Designing a minibinder against cyanobacterial CheW

The target is CheW from Cyanophyceae.

Target sequence: MIGAKAIDTETMVATPGAFDVQECFAIRVGENVRLALPADLVREVAQIPPGEVCPLPGVPAALLGVVNRTGQLCWVLDLGAFLGLTGVASEAQQLLTTILVTTGNRRLALVVTALEGIFTADQPQVVPLPQQLQQRYRELFQGLVYRRGEALALLLPETVLAHLE

Starting minibinder: PIKVVLFLALLGVDPESNIDKSLAGASVEDYEPISDDEIVATATSNGTKYTLIIKKDKDGEWVLKIEKEKLN

Predicted complex (target, then binder):
């Protein structure tokens, strides 16, 4: 059972209570890509008219701008476009499905194709990604969680914010 | 098992631009890292075996080539 340091999953799994059943939002980007977002980090889910987003010149296209939510400004990010996948930015006049997260003192509204519900992971332990499945935004995902046997990649909003700076 | 669409997305390959409908619901059966810059994976859908060759180009972008074999 005690493994080498290169198998960090066993260390994370072995900590009592730290990896109890975790509730996640299931989100979809594009037609078929499903990700998970820790429910603890979600402050609001809202449909936002695109006209409420104030565009910023000179920023990457995935950063749609800022929006005022309850008197505070939030960055609005097209998550699909940010990940190099199909985004939602070309669909003028549709309400934006947004998930507001906070990490520390920062506010980020993630635009997704759909919110597919809340679920409890099949097991409490997040399964580390195999090294070969790391991609250009290397630390964006903590690992895999399973929803009724389907693997979803667990997104870390704090690392998303770090890449925007 | 990991769905083909998630597998490709984690490698930075947009599934909507690179695979057809017959693969969208399929899962990766097996994959093998050939090198740091190349992974080969297999999937089966509707009697067709797919070999997915995912190779990182000189710019660091993963590119997908699909080979098909109809099963008997």
């Amino acid at each position: 059972m005690i493994g080498a340091k290169a198998i960090d999953t066993e260390t994370m799994v072995a900590t009592p209570g730290a990896f109890d059943v975790q509730e996640c939002f299931a989100i979809r980007v594009g037609e078929n890509v499903r990700l998970a977002l820790p429910a603890d980090l979600v402050r609001e889910v809202a449909q936002i008219p695109p006209g409420e987003v104030c565009p910023l010149p000179g920023v990457p296209a995935a950063l749609l701008g800022v929006v005022n939510r309850t008197g505070q400004l939030c960055w609005v990010l097209d998550l699909g476009a940010f990940l190099g996948l199909t985004g939602v930015a070309s669909e003028a006049q549709q309400l934006l499905t947004t998930i507001l997260v906070t990490t520390g003192n920062r506010r980020l509204a993630l635009v997704v194709t759909a919110l597919e519900g809340i679920f409890t992971a099949d097991q409490p332990q997040v399964v580390p990604l195999p090294q070969q499945l790391q991609q250009r935004y290397r630390e964006l995902f903590q690992g895999l969680v399973y929803r009724r046997g389907e693997a979803l990649a667990l997104l870390l909003p704090e690392t998303v914010l770090a890449h925007l700076e | 098992p990991i769905k083909v669409v998630l597998f490709l997305a984690l490698l930075g390959v947009d599934p909507e631009s690179n695979i057809d409908k017959s693969l969208a619901g399929a899962s990766v059966e097996d994959y093998e890292p050939i090198s740091d810059d190349e992974i080969v994976a297999t999937a089966t859908s509707n009697g067709t075996k797919y070999t997915l060759i995912i190779k990182k180009d000189k710019d660091g972008e993963w590119v997908l080539k699909i080979e098909k074999e109809k099963l008997n």

Every structure and binding outcome described here is a computational prediction, not a measurement.

1. In the binder's first helix, L6 rests on the target's A151 and L152, and L10 on its L133 and F141. What does L6F/L10Q do? Prediction: a large loss, with no reliable pose. A bulkier ring and a polar amide may suit this hydrophobic surface poorly.

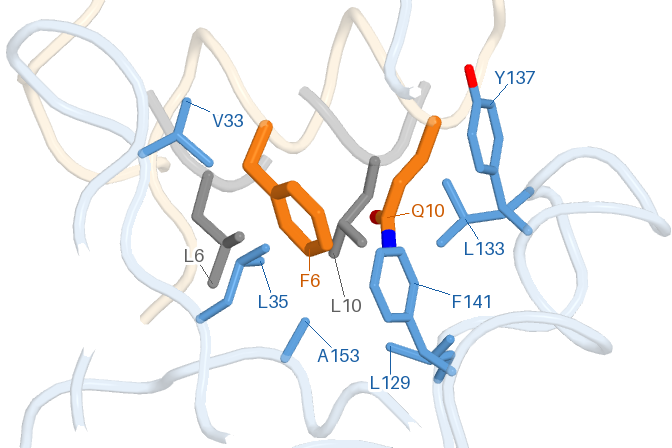
L6F/L10Q near target L133, F141 and A153, with old side chains gray, new ones orange and target residues blue. Only one of the repeated predictions is pictured each time, with dashes for its possible hydrogen bonds; the text goes by what most predictions agree on, which may be fewer bonds.

2. What about L6Y/L11Q, which changes L6 along with the helix's L11, a contact for target L133? Prediction: it scores far below the starting design and cannot be placed confidently. Again, added bulk or lost hydrophobic contact could be responsible.

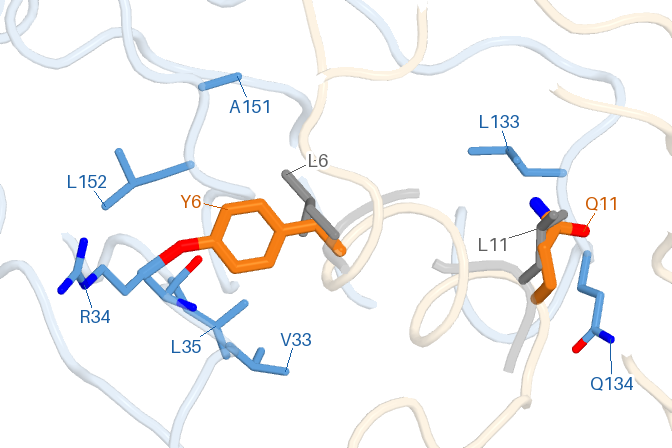
L6Y/L11Q near target L133, A151 and L152.

3. Binder A9 sits against target V33 and L85, while the loop residue D14 touches target L85 and hydrogen-bonds to T86. How does A9M/D14S fare? Prediction: it underperforms in silico, leaving the pose uncertain. Methionine may crowd the site, or serine may be too short to replace aspartate's bonds.

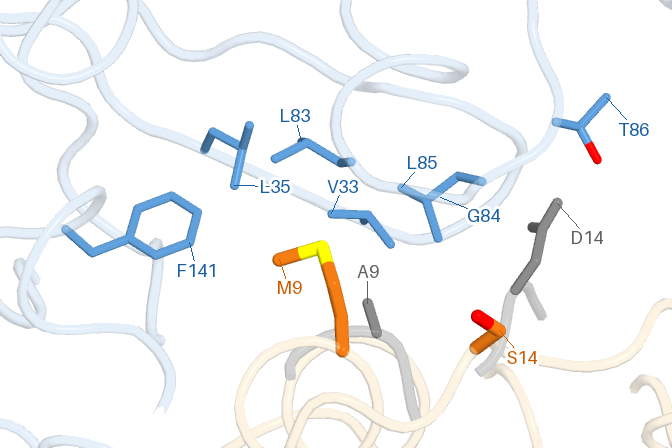
A9M/D14S near target V33, L85 and T86.

4. Binder K3 grazes target E150, and V5 leans on target N32. What comes of shortening both with K3T/V5A? Prediction: a gain, making this the running best. Both keep their partners, while binder P1 gains a backbone hydrogen bond to target A151 and binder A24 meets N32. Smaller side chains may let the helix settle closer.

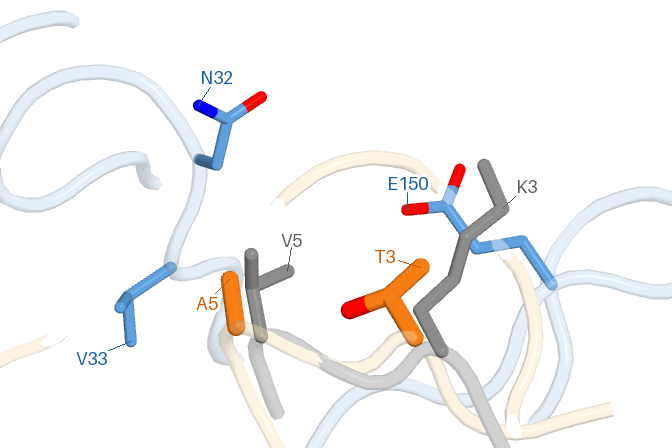
K3T/V5A beside target N32, V33 and E150.

5. Binder A9 contacts target V33 and L85, and L10 now lies on target L129 and F141. What is the effect of A9R/L10I? Prediction: it is very damaging, and no dependable pose emerges. A long, charged arginine probably fits poorly where alanine sat, though isoleucine may contribute.

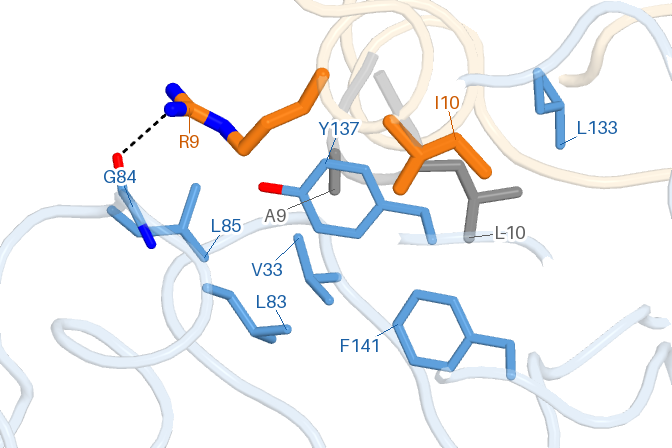
A9R/L10I near target V33, L85 and F141.

6. A5L/D14Y replaces the binder's alanine against target N32 and its aspartate bonded to target T86. How does it compare? Prediction: far below the running best, without a trustworthy pose. Leucine may be too large, and tyrosine is unlikely to reproduce aspartate's hydrogen bonds.

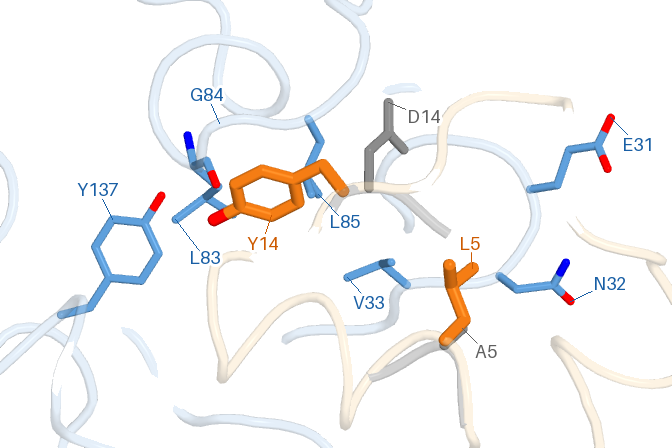
A5L/D14Y laid onto the earlier design's pose, near target N32, V33 and L85.

7. A24, in the binder's second helix, touches target N32, and its loop residue D36 brushes target Q135. What happens with A24Y/D36L? Prediction: a heavy loss, with the binder's placement unresolved. Tyrosine may not fit beside N32, but its effect cannot be separated from leucine's.

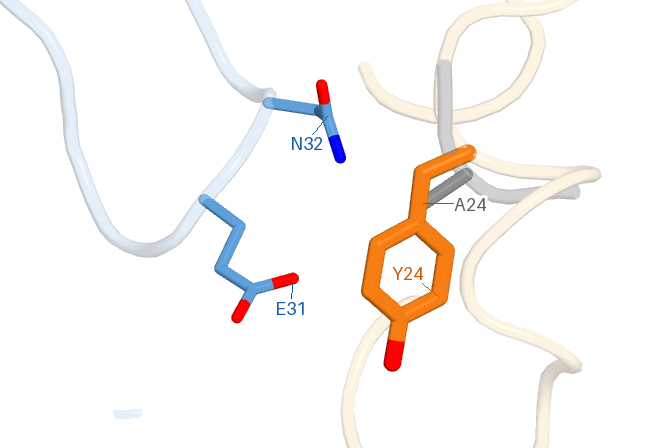
A24Y beside target E31 and N32.

8. Binder A5 meets target N32, while V13 just reaches target L85. Does A5S/V13I matter? Prediction: it is tolerated, and the running best stands. Both contacts persist much as before, plausibly because serine stays small and position 13 is peripheral.

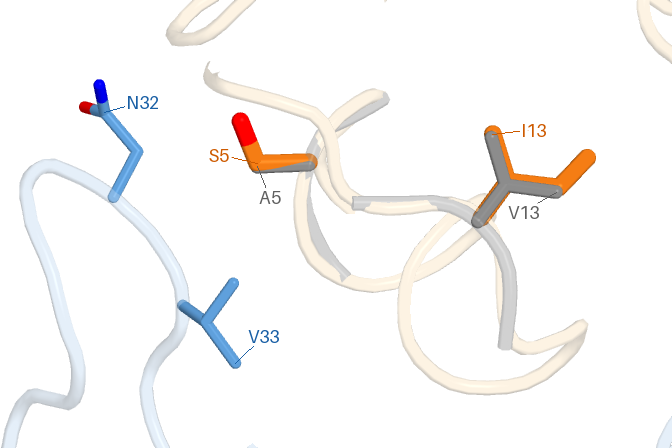
A5S/V13I near target N32 and V33.

9. Neither S17 nor S27, both in binder loops, touches the target consistently. What does S17K/S27Y bring? Prediction: it is advantageous and becomes the running best. Y27 lies against target E150 and hydrogen-bonds to it, while K17 finds no steady partner. Binder K21 gains a salt bridge with target E31 and P1 meets target G149, although L6 leaves target A153. Tyrosine's reach is a plausible explanation, but it is not tested alone.

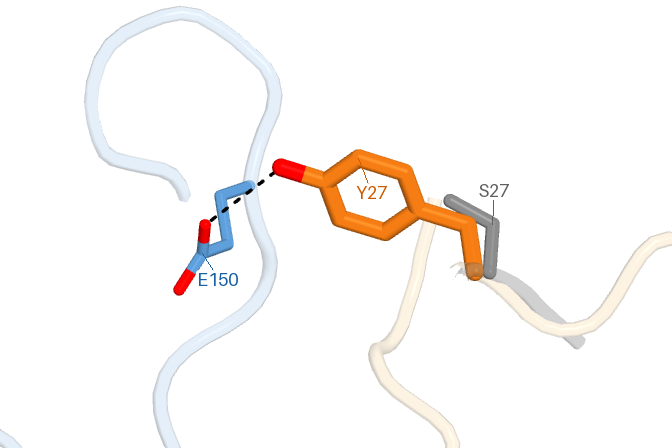
S27Y beside target E150.

10. Binder L6 rests on target L152, and D14 still bonds to target T86. Where does L6I/D14R land? Prediction: far below the running best, with no convincing pose. Replacing a short, acidic hydrogen-bond acceptor with a long, positive side chain seems the more disruptive change.

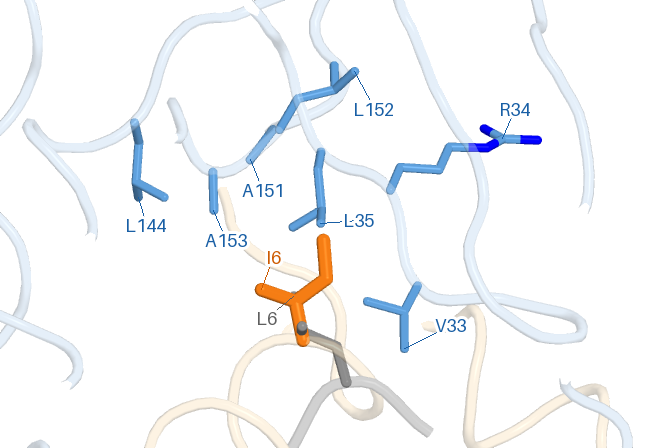
L6I near target A151, L152 and A153.

11. Binder I2 touches target A151, and F7 touches target L133. How does I2M/F7I perform? Prediction: it outperforms the running best in silico and is carried forward. M2 spans target L133, L144 and A151, while I7 keeps L133. Binder Y31 also reaches L133, and both Y31 and the S35 backbone hydrogen-bond to target Q132, although P1, E16 and P33 each shed a contact. Flexible methionine and a smaller residue at 7 may together fit this hydrophobic patch more closely.

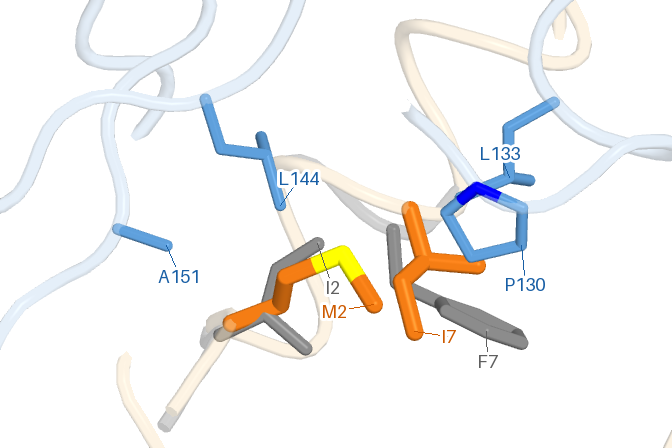
I2M/F7I against target P130, L133, L144 and A151.

12. Binder A5 sits on target N32, and L10 on target L133 and F141. What follows from A5Q/L10I? Prediction: a large loss. Q5 keeps N32, but I10 trades F141 for L129. The binder also loses M2's contact with target A151, along with T3's contact and Y27's hydrogen bond with target E150. Extra length at 5 or different branching at 10 may shift the helix.

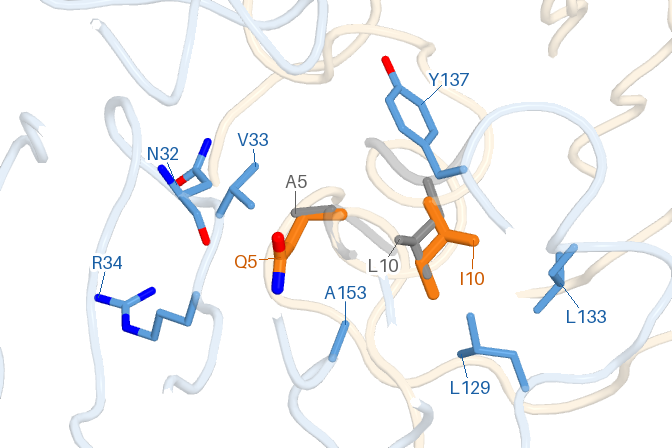
A5Q/L10I near target N32, L129 and L133.

13. Binder P1 pairs its backbone with target A151, and L11 covers target L133. What does P1E/L11F change? Prediction: it scores below the running best. E1 adds a backbone bond to target G149, and F11 reaches target Q132, but binder M2, I7 and Y31 all lose L133. The larger ring may displace its neighbours.

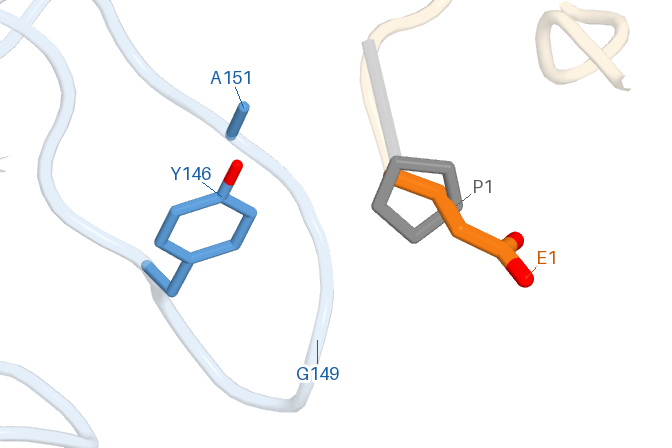
P1E near target Y146, G149 and A151.

14. Binder L6 contacts target L152, while K56, on a strand, hydrogen-bonds to target Q135. What is the result of L6I/K56E? Prediction: no appreciable change, so neither substitution is kept. I6 moves to target A153, and E56 has no steady contact. The lysine's bond looks dispensable, and tolerance of isoleucine here points toward D14R as the problem in trial 10.

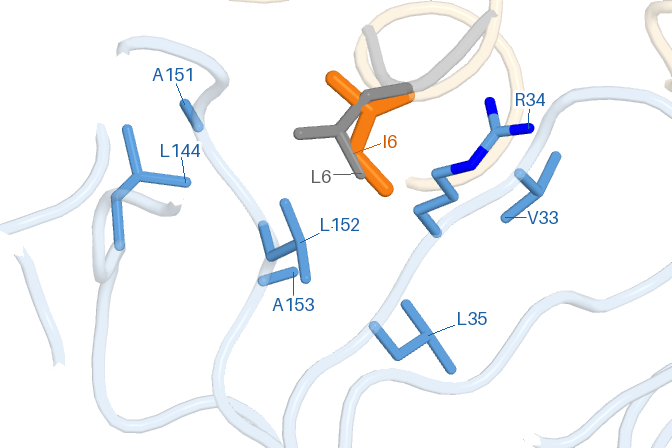
L6I among target L35, L152 and A153.

15. Binder A24 touches target N32, and the strand residue I39 touches target Q132. How does A24P/I39Q do? Prediction: it underperforms badly in silico. P24 only skims N32, and binder K21 no longer rests on target E31. Q39 still meets Q132, but the hydrogen bonds to it from binder Y31 and S35 disappear. Proline may distort the second helix, or glutamine may unsettle the sheet.

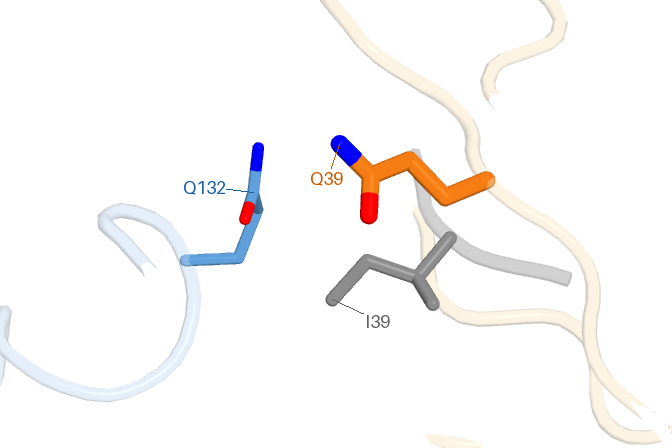
I39Q beside target Q132, with the old binder laid onto the new pose.

16. Binder Y27 hydrogen-bonds to target E150, and the D36 backbone to target Q135. What does Y27R/D36H do? Prediction: it scores level with the running best, which is retained. R27 still lies on E150 but bonds to the target's R148 backbone. H36 keeps the Q135 bond and adds contact with target Q131. Backbone bonding may explain why position 36 can accept a different side chain.

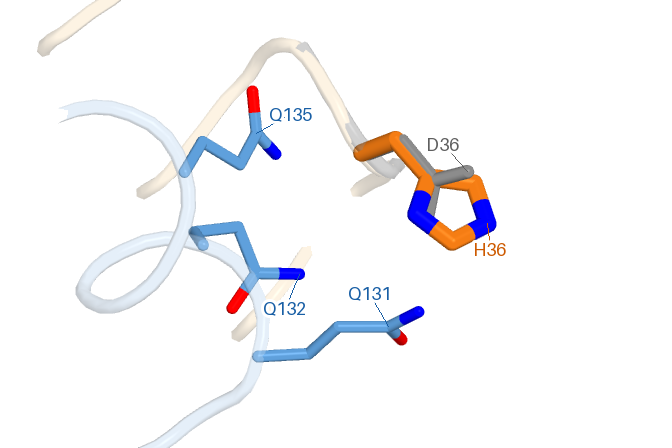
D36H near target Q131, Q132 and Q135.

The overall best is the design from trial 11, carrying I2M/K3T/V5A/F7I/S17K/S27Y. It scores far above the start, with a confidently predicted interface.

Final sequence: PMTVALILALLGVDPEKNIDKSLAGAYVEDYEPISDDEIVATATSNGTKYTLIIKKDKDGEWVLKIEKEKLN

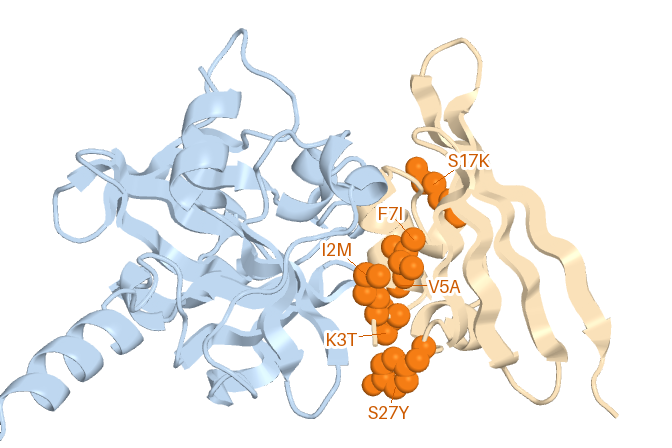
The final complex, with the target pale blue, the binder pale orange and side chains that differ from the start as orange spheres.

The predictions favor a hydrophobic face on and just before the binder's first helix: methionine at 2, isoleucine at 7 and leucines at 10 and 11 around target L133, with L10 also reaching F141. Position 6 takes leucine or isoleucine near target L152 and A153. Small residues suit binder positions 5 and 24 beside target N32, and position 9 against V33 and L85.

At the polar rim, the predictions favor keeping binder D14 for target T86, a long hydrogen-bonding residue such as tyrosine or arginine at 27 beside target E150, and the sheet's bonds to target Q132. Because substitutions come in pairs, individual blame remains uncertain, but the models argue against aromatics at 6, large side chains at 5, 9 or 24, proline at 24, and replacing L10, L11 or D14.